The nanobody covers a patch of the target built from two stretches of helix and the loops beside them, a surface that mixes greasy spots with charged ones. The target is a helix-turn-helix domain protein from Pseudofrankia; such domains commonly bind DNA. Every structure and outcome here is a computer prediction, and no laboratory binding measurement stands behind any of them.

Target sequence: MAANRTSTSVRTPLPHELREERRQAGRTQREVADEMDWSESKIYRIEKGEVGISTTDLKALLSYYRVTDEDRISYLIRMRRAGREAGPPGS
Starting nanobody sequence: EVQLVESGGGLVQTGGSLRLSCTASGSISNFLFIGWYRQVPGTQYELVAGINIFGRIYYEDSVKGRFTISRDNAKNTLYLQMNSLKPEDTGMYYCAGLSEDSPGLSWGQGTQVTVSS

In silico complex, binder last:
Amino acid sequence: MAANRTSTSVRTPLPHELREERRQAGRTQREVADEMDWSESKIYRIEKGEVGISTTDLKALLSYYRVTDEDRISYLIRMRRAGREAGPPGS
Amino acid sequence: EVQLVESGGGLVQTGGSLRLSCTASGSISNFLFIGWYRQVPGTQYELVAGINIFGRIYYEDSVKGRFTISRDNAKNTLYLQMNSLKPEDTGMYYCAGLSEDSPGLSWGQGTQVTVSS
């Protein structure tokens, strides 16, 4: 069981990297929300690390940002999975 | 499997500095992501700073301007220079990385940082 705190700590850089991908694509959070059929709050919380993103939604988001480099896509998917893991063994 | 060994922790007064080192048993340049995490026991692990394989650097907001992450690929070592330390920086600091060959993060054993008032 993961410790339950009200912290907004980021376990991986994925939220920050998604914000950077959006900024590099020249998109506002509002435009992303409209494209994904999300609330503007949802993209904000994803980029702050307060809520996770599914693999399906991640791929759709990257397609919208026109991220086509397979190494970069694979990295972000791997980072999403890593961010759901517990800390070091024996801690 | 890659092993990570941290060093450089210790006791320091508020305003002081420490430099943490993390040496990898394999090539550090092959990590998709490598960084420093910290934990106060009983809490979640917080990513403090990291570097991804594309060279992008991440800092947690509370440490920006005070901490600097760097790496020396020739020495297989990741560094965290911590300046202007505060009591809230106290915690166990871990080096952790995601290699291409592993499904998840590889973690070191940790080095304690204690910042006294």

Residues are counted sequentially along each chain, not by an antibody numbering scheme.

On the target, one helical stretch offers Pro13, His16 and Glu17; the other runs from Asp71 past Tyr75, Arg78 and Met79 to Gly83. Loops contribute Ser7 to Thr12 and Glu85 to Ser91.

In the starting nanobody, Phe33 (CDR1) rests against target Pro13 and Met79, while Leu32 meets Tyr75. In CDR2, Asn52 hydrogen-bonds to Glu17 and touches Tyr75, Phe54 covers Arg72 and Tyr75, Tyr58 lies on Pro13 and His16, and Arg56 forms a salt bridge with Glu17 despite the like charge of nearby Arg72. In CDR3, Leu98 leans on Arg78, and the backbones of Ser99 and Ser102 hydrogen-bond to that same arginine. Framework residues Tyr37, Tyr45, Leu47, Tyr94 and Trp107 reach the target's loops. This is the first "best design so far".

## Trial 1: N52Y

The substitution puts a large aromatic residue at CDR2 position 52. It ranks far lower than the best design so far, which stays the starting nanobody. Asn52 had bonded to target Glu17 and touched Tyr75; with Tyr52 the calculation finds no placement it trusts. Probably the bulkier ring does not fit where a small polar side chain did.

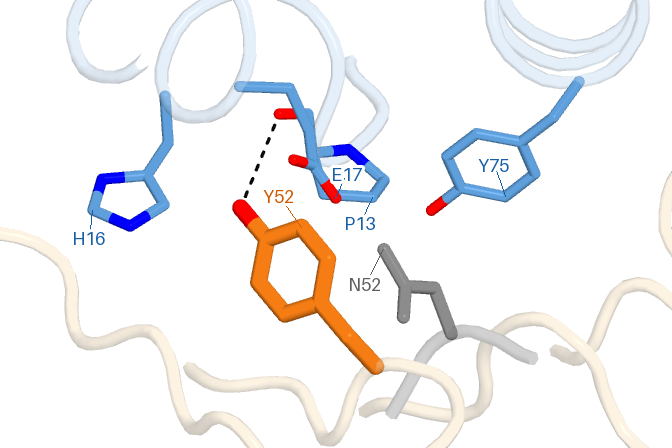
Close-up of N52Y near target Pro13, His16, Glu17 and Tyr75, with the old side chain gray, the new one orange and the target's residues blue. In every panel, a dashed line is a polar contact in that particular model; the discussion ignores those that don't recur across predictions.

## Trial 2: F54Y + L98A + P103I + G104V

One substitution falls in CDR2 and three in CDR3. Predicted binding is weaker, so the starting nanobody is kept. Tyr54 still meets target Tyr75 but loses Arg72. Ala98 only grazes Ala82, where Leu98 had leaned on Arg78, and the backbone hydrogen bonds from Ser99 and Ser102 to Arg78 vanish. Ile103 gains Arg81; Val104 finds no steady partner. Alanine's small size likely leaves a gap, but the four changes cannot be separated.

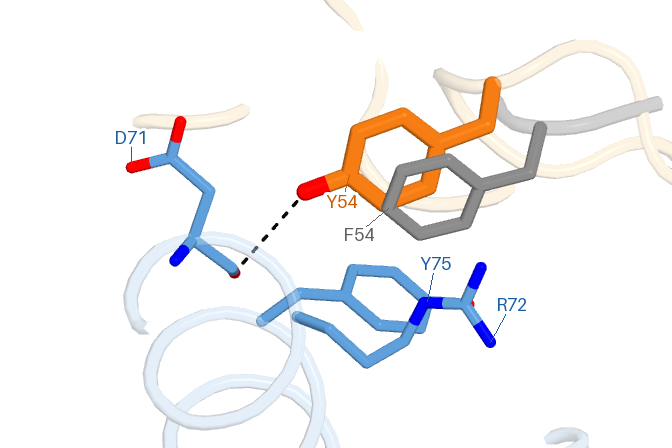
Close-up of F54Y with target Asp71, Arg72 and Tyr75.

## Trial 3: N52W + E100L

Position 52 now receives tryptophan, and CDR3 position 100 exchanges a negative charge for a greasy side chain. The pair is strongly disfavored by the calculation, and the starting nanobody remains the reference. Neither new residue has a dependable predicted position. Asn52's bond to target Glu17 is no longer assured, whereas Glu100 had only brushed Arg78. Trp52 is probably too large, as Tyr52 seemed to be, though E100L may contribute.

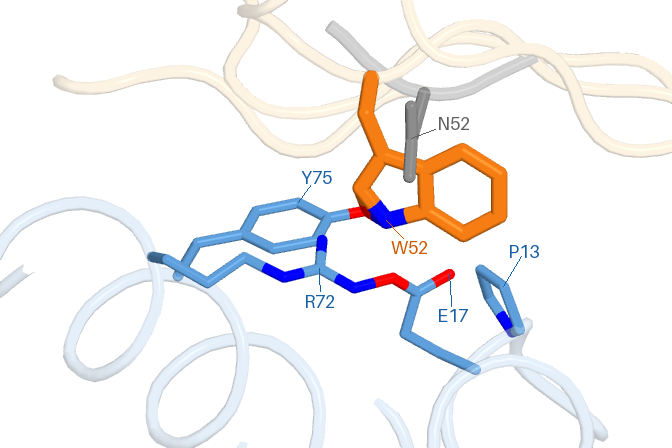
Close-up of N52W with target Pro13, Glu17, Arg72 and Tyr75.

## Trial 4: N52S + E100Y + P103G + L105V

This set combines a small polar residue in CDR2 with three CDR3 substitutions. It ranks lower, and the starting nanobody is still the best design so far. Ser52 keeps target Tyr75 but loses the hydrogen bond to Glu17. In CDR3 there are gains: Tyr100's backbone bonds to Arg78, and Val105 rests on Ala82 and Glu85. Against them, Ser102's backbone bond to Arg78 is lost and Gly103 touches little. Serine's shorter side chain may not reach Glu17, but the blame cannot be assigned to one change.

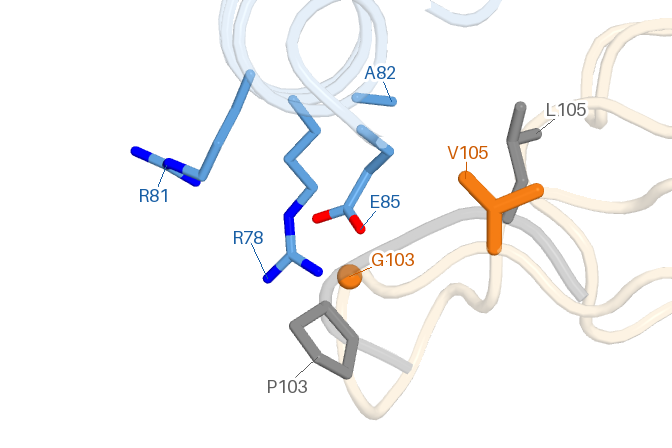
Close-up of L105V and P103G with target Arg78, Arg81, Ala82 and Glu85.

## Trial 5: F33G + N52V + S102Q + P103Q

Here CDR1 loses its aromatic side chain, CDR2 takes valine, and CDR3 gains two glutamines. Predicted binding is much weaker; nothing is carried forward. Gly33 leaves target Pro13 and Met79 uncovered. Val52 retains Tyr75 but not the bond to Glu17, which a nonpolar side chain cannot make. Gln102 loses the backbone bond to Arg78, and Leu47 leaves Thr12. Ile53's new contact with Tyr75 does not offset these losses, whose separate costs remain unknown.

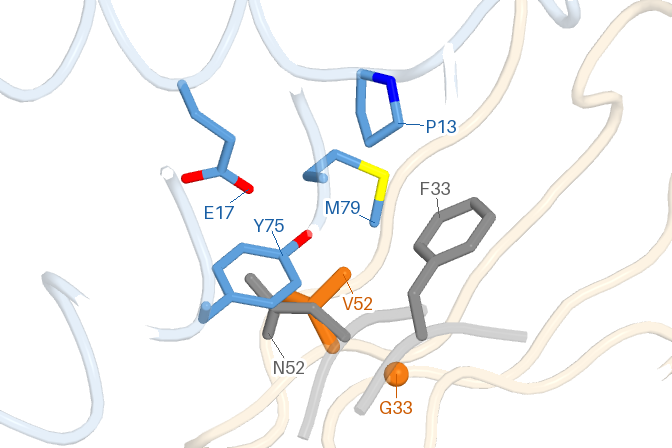
Close-up of N52V and F33G with target Pro13, Glu17, Tyr75 and Met79.

## Trial 6: E100I + G104R

Both substitutions are in CDR3: one removes a negative charge, the other adds a positive one. Together they rank higher than the starting nanobody, and both are carried forward. Ile100 grazes target Arg78 much as Glu100 did. Arg104 settles against Glu85, which Gly104 had scarcely reached. The attraction of opposite charges plausibly helps, but neither substitution is tested alone.

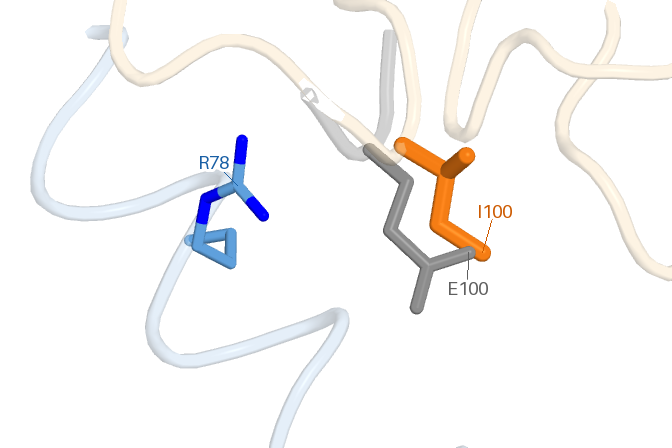
Close-up of E100I with target Arg78.

## Trial 7: F33S + F54L + Y58H + L105I

Three aromatic residues in CDR1 and CDR2 are replaced, along with one leucine in CDR3. The calculation disfavors the set by a wide margin, so the trial 6 design stands. Before the change, Phe33 covered target Pro13 and Met79, Phe54 covered Arg72 and Tyr75, Tyr58 covered Pro13 and His16, and Leu105's backbone bonded to Glu85. None of the replacements is placed reliably. Losing so much aromatic surface at once is a likely cause, without showing which loss matters most.

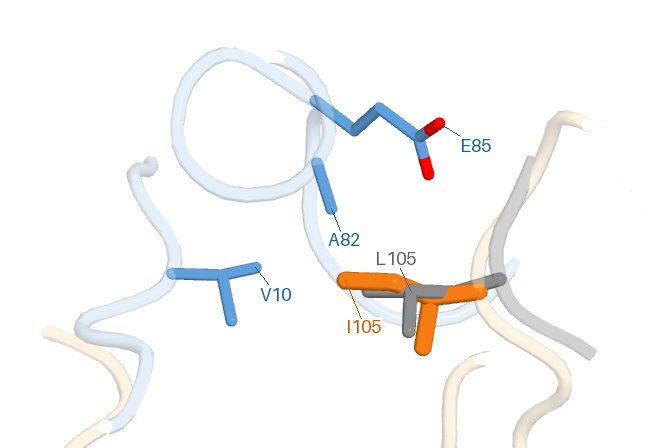
Close-up of L105I with target Val10, Ala82 and Glu85.

## Trial 8: L98F + P103R

The CDR3 loop gains an aromatic ring at 98 and a positive charge at 103. This version ranks far lower, leaving the trial 6 design in place. Phe98 keeps target Met79 but trades Arg78 for Ala82. Arg103 only skims Glu85, and Arg56 now sits near the like-charged Arg72. These modest shifts do not explain so large a drop.

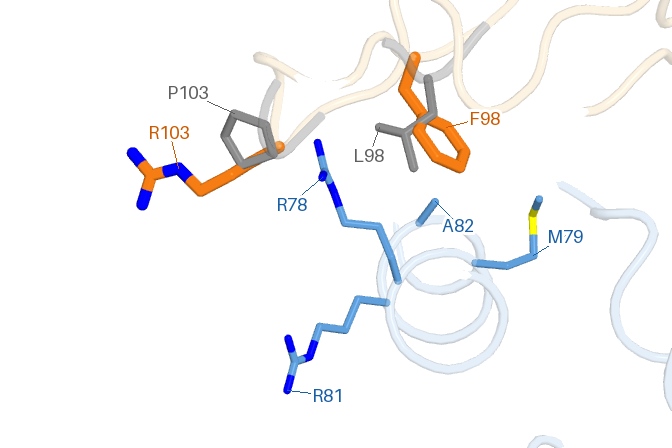
Close-up of L98F and P103R with target Arg78, Met79, Arg81 and Ala82.

## Trial 9: L98V + S102P

Position 98 takes a smaller greasy side chain, and position 102 takes proline. Predicted binding is about the same, so the trial 6 design is retained. Val98 makes the same exchange as Phe98, Arg78 for Ala82, so that exchange alone cannot account for the previous result. Pro102 loses its backbone bond to target Arg78, while neighboring Pro103 gains contacts with Arg78 and Arg81. Those gains may balance the losses, which include framework contacts from Tyr37 and Trp107.

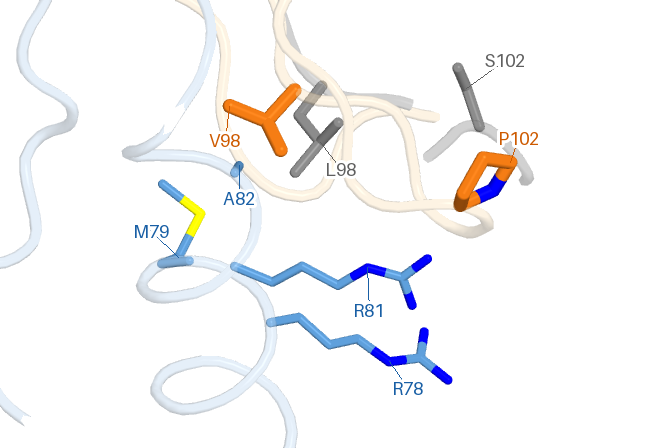
Close-up of L98V and S102P with target Arg78, Met79, Arg81 and Ala82.

## Trial 10: F54V

This lone CDR2 substitution replaces an aromatic ring with a small branched side chain. It is disfavored by the calculation and is not kept. Phe54 had covered target Arg72 and Tyr75; Val54 holds neither. The whole nanobody shifts, and Tyr37 and Trp107 lose Val10. Valine is probably too small to fill the ring's place.

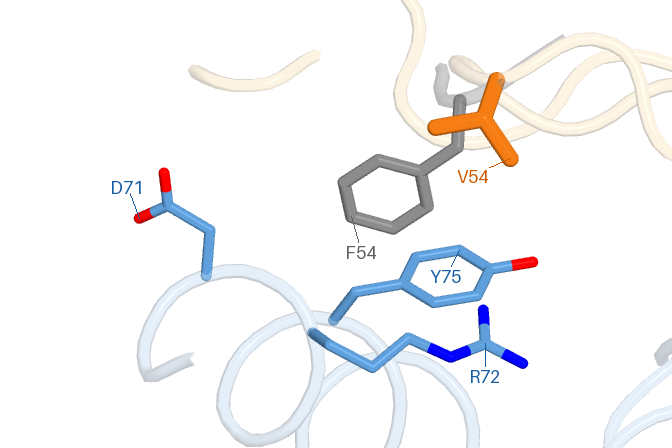
Close-up of F54V with target Asp71, Arg72 and Tyr75.

## Trial 11: L105R

A greasy CDR3 side chain becomes long and positively charged. Predicted binding is stronger, and L105R joins E100I and G104R in the best design so far. The backbone at 105 keeps its hydrogen bond to target Glu85. The new side chain adds a salt bridge with Glu85 and hydrogen bonds to the backbones of Arg11 and Ala82. Charge pairing is the likely benefit, and here the substitution stands alone.

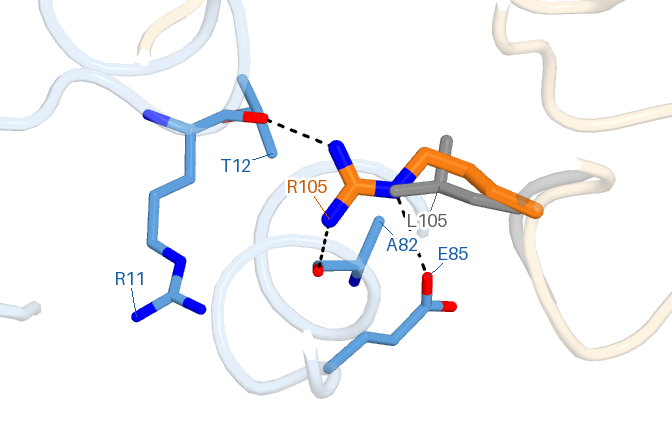
Close-up of L105R with target Arg11, Thr12, Ala82 and Glu85.

## Trial 12: P103E

A negative charge replaces proline in CDR3. The variant ranks lower, and the trial 11 design remains the reference. Glu103 grazes target Arg78 and Glu85 just as Pro103 did. Elsewhere, Leu98 loses Arg78 and Arg104 loses Glu85. With one neighbor of opposite charge and one of like charge, simple electrostatics does not settle the cause.

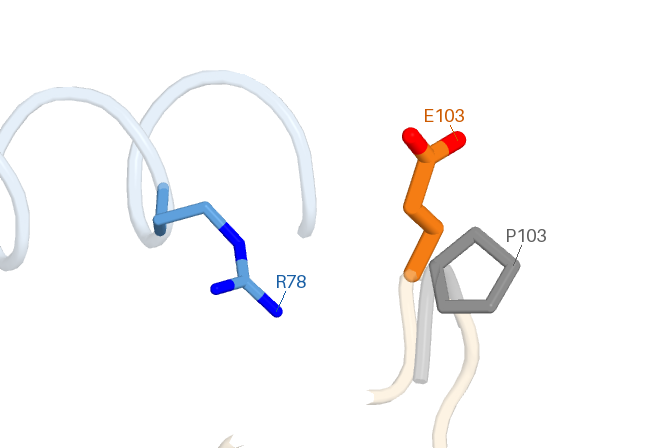
Close-up of P103E with target Arg78.

## Trial 13: I34M + S102G

One substitution lies in CDR1, away from the target, and the other in CDR3. The calculation sees no real difference, and neither is adopted. Met34, like Ile34, has no steady target contact. Gly102 preserves the backbone bond to target Arg78, consistent with a bond that does not need serine's side chain. Asn52 also gains a hydrogen bond to Tyr75, with no visible benefit.

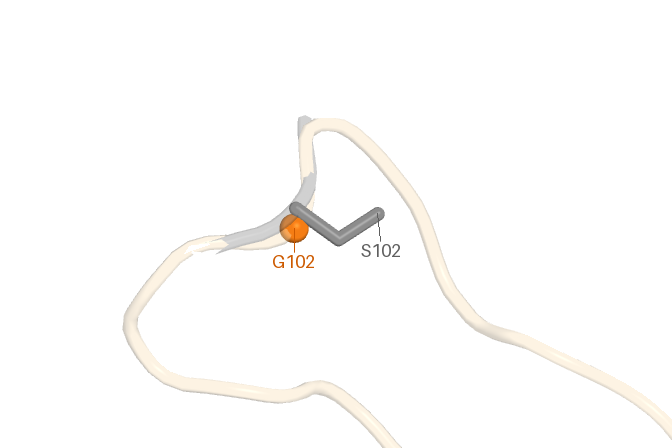
Close-up of S102G, where no target residue is close enough to be drawn.

## Trial 14: L32W + N52W + F54Y + R104Y

Four larger or more aromatic choices are spread over all three CDRs, and Arg104 loses its charge. Predicted binding is far weaker; the trial 11 design stays. Leu32 had touched target Tyr75 and Arg78, Asn52 had bonded to Glu17, Phe54 had covered Asp71, Arg72 and Tyr75, and Arg104 had met Glu85. No replacement has a trustworthy position. Crowding is plausible, given the earlier result for tyrosine alone at 52, but the other changes are not isolated.

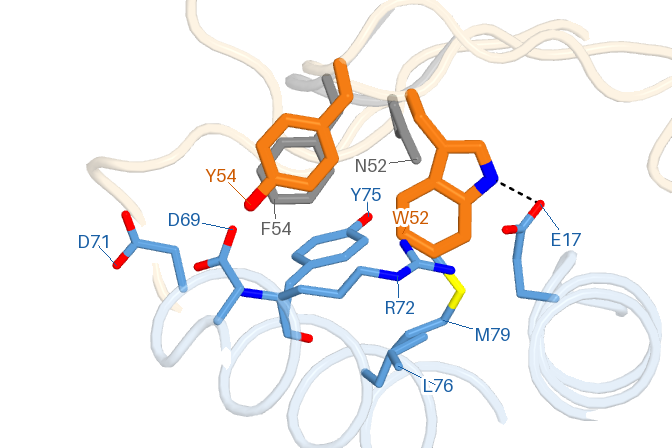
Close-up of N52W and F54Y with target Glu17, Asp69, Asp71, Arg72, Tyr75, Leu76 and Met79.

## Trial 15: F33I

This single CDR1 substitution exchanges an aromatic ring for a branched greasy side chain. It ranks far lower and is dropped. Ile33 still touches target Pro13 and Met79, so the contact list alone hides the problem; the missing flat ring is a plausible one. Around it, Leu47 loses Thr12, Leu98 loses Met79, and Ser102 loses its backbone bond to Arg78. New contacts from Thr43 and Gln44 to Ser7 and Arg11 do not compensate.

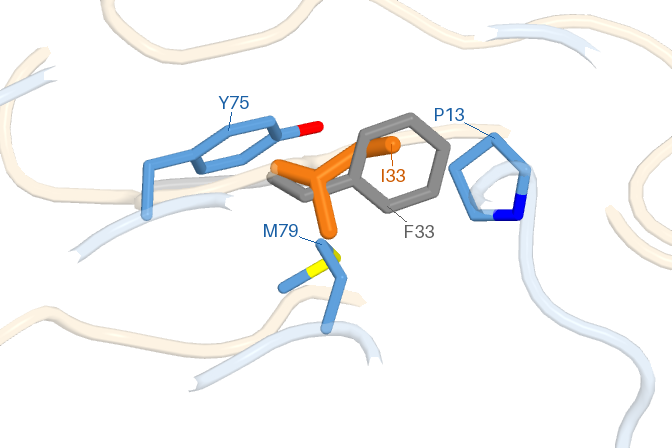
Close-up of F33I with target Pro13, Tyr75 and Met79.

## Trial 16: R56S + Y58F + S99T + S102G

Two CDR2 and two CDR3 substitutions arrive together. The combination is favored by the calculation, and all four are carried forward. Ser56 makes no steady contact, but it removes a positive charge near target Arg72, which may help. Phe58 touches Pro13 as well as His16. Thr99 still grazes Arg78, and Gly102 keeps its backbone bond there. Arg105 adds a hydrogen bond to Val10's backbone, although Arg104 loses Glu85. No single change can claim the gain.

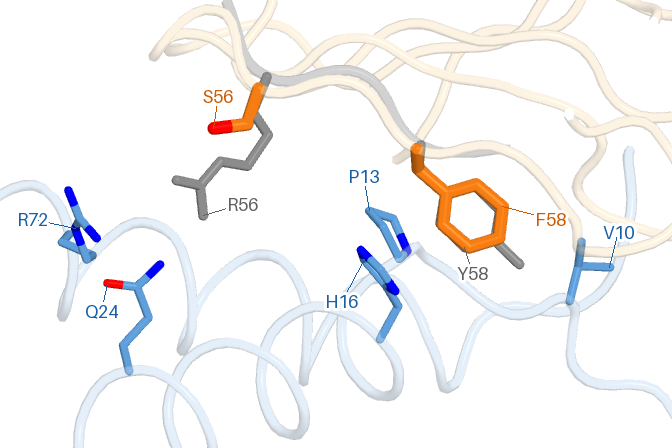
Close-up of Y58F and R56S with target Val10, Pro13, His16, Gln24 and Arg72.

## Trial 17: F33V + T99S + G102N + R104L

CDR1 again gives up its ring, while three CDR3 positions change. Predicted binding is much weaker, so the trial 16 design stays ahead. Val33 still touches target Pro13 and Met79, as Ile33 did, so loss of aromaticity is again a reasonable suspect. Asn102 keeps the backbone bond to Arg78, and Leu104 rests on Glu85. However, Ile100 loses its backbone bond to Arg78, and Arg105 loses Val10's backbone. The other substitutions may share the cost.

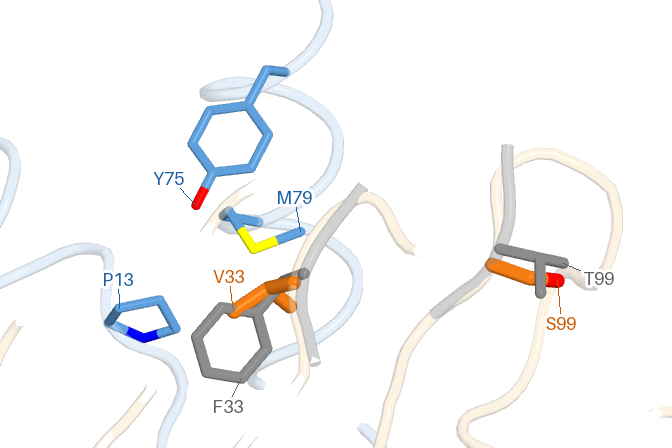
Close-up of F33V and T99S with target Pro13, Tyr75 and Met79.

## The final design and its lessons

The overall best is the trial 16 design, which ranks far higher than the starting nanobody. It carries E100I, G104R, L105R, R56S, Y58F, S99T and S102G.

Final nanobody sequence: EVQLVESGGGLVQTGGSLRLSCTASGSISNFLFIGWYRQVPGTQYELVAGINIFGSIFYEDSVKGRFTISRDNAKNTLYLQMNSLKPEDTGMYYCAGLTIDGPRRSWGQGTQVTVSS

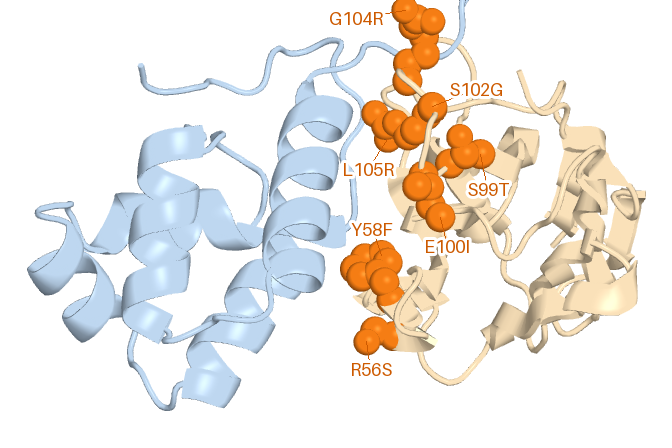
The whole final complex, with the target pale blue, the nanobody pale orange and the side chains that differ from the start shown as orange spheres.

The predictions favor an aromatic anchor at nanobody position 33, against target Pro13 and Met79. Isoleucine alone fails there despite touching both, and glycine, serine and valine fail in combinations. Position 54 also favors phenylalanine, over Asp71, Arg72 and Tyr75: valine alone is worse, and sets containing tyrosine or leucine do poorly. At 58, phenylalanine belongs to a successful set and histidine to a failed one, so an aromatic residue looks sensible but is not proven.

Position 52 calls for a small polar side chain that can bond to Glu17. Asparagine serves best; tyrosine alone is strongly disfavored, and sets with tryptophan, serine or valine also rank lower.

Near Glu85, arginine at 105 has the clearest support, because it succeeds alone. Arginine at 104 is less certain: it arrived with E100I, and its contact with Glu85 later disappears without preventing a gain. Removing Arg56 from beside Arg72 is likewise plausible but untested alone.

Around Arg78, position 98 favors a medium-sized greasy side chain: leucine stays, valine appears tolerable, and sets with alanine or phenylalanine fall behind. Glycine at 102 keeps the backbone bond to Arg78. Proline at 103 is best left alone, since glutamate by itself is worse and no set replacing that proline ranks higher.

For a new binder, the predictions favor keeping the aromatic anchors and the small polar contact to Glu17, then placing positive charge beside Glu85. They advise against bulk at 52, against trading the ring at 33 for an aliphatic side chain, and against judging a substitution by its contact list alone.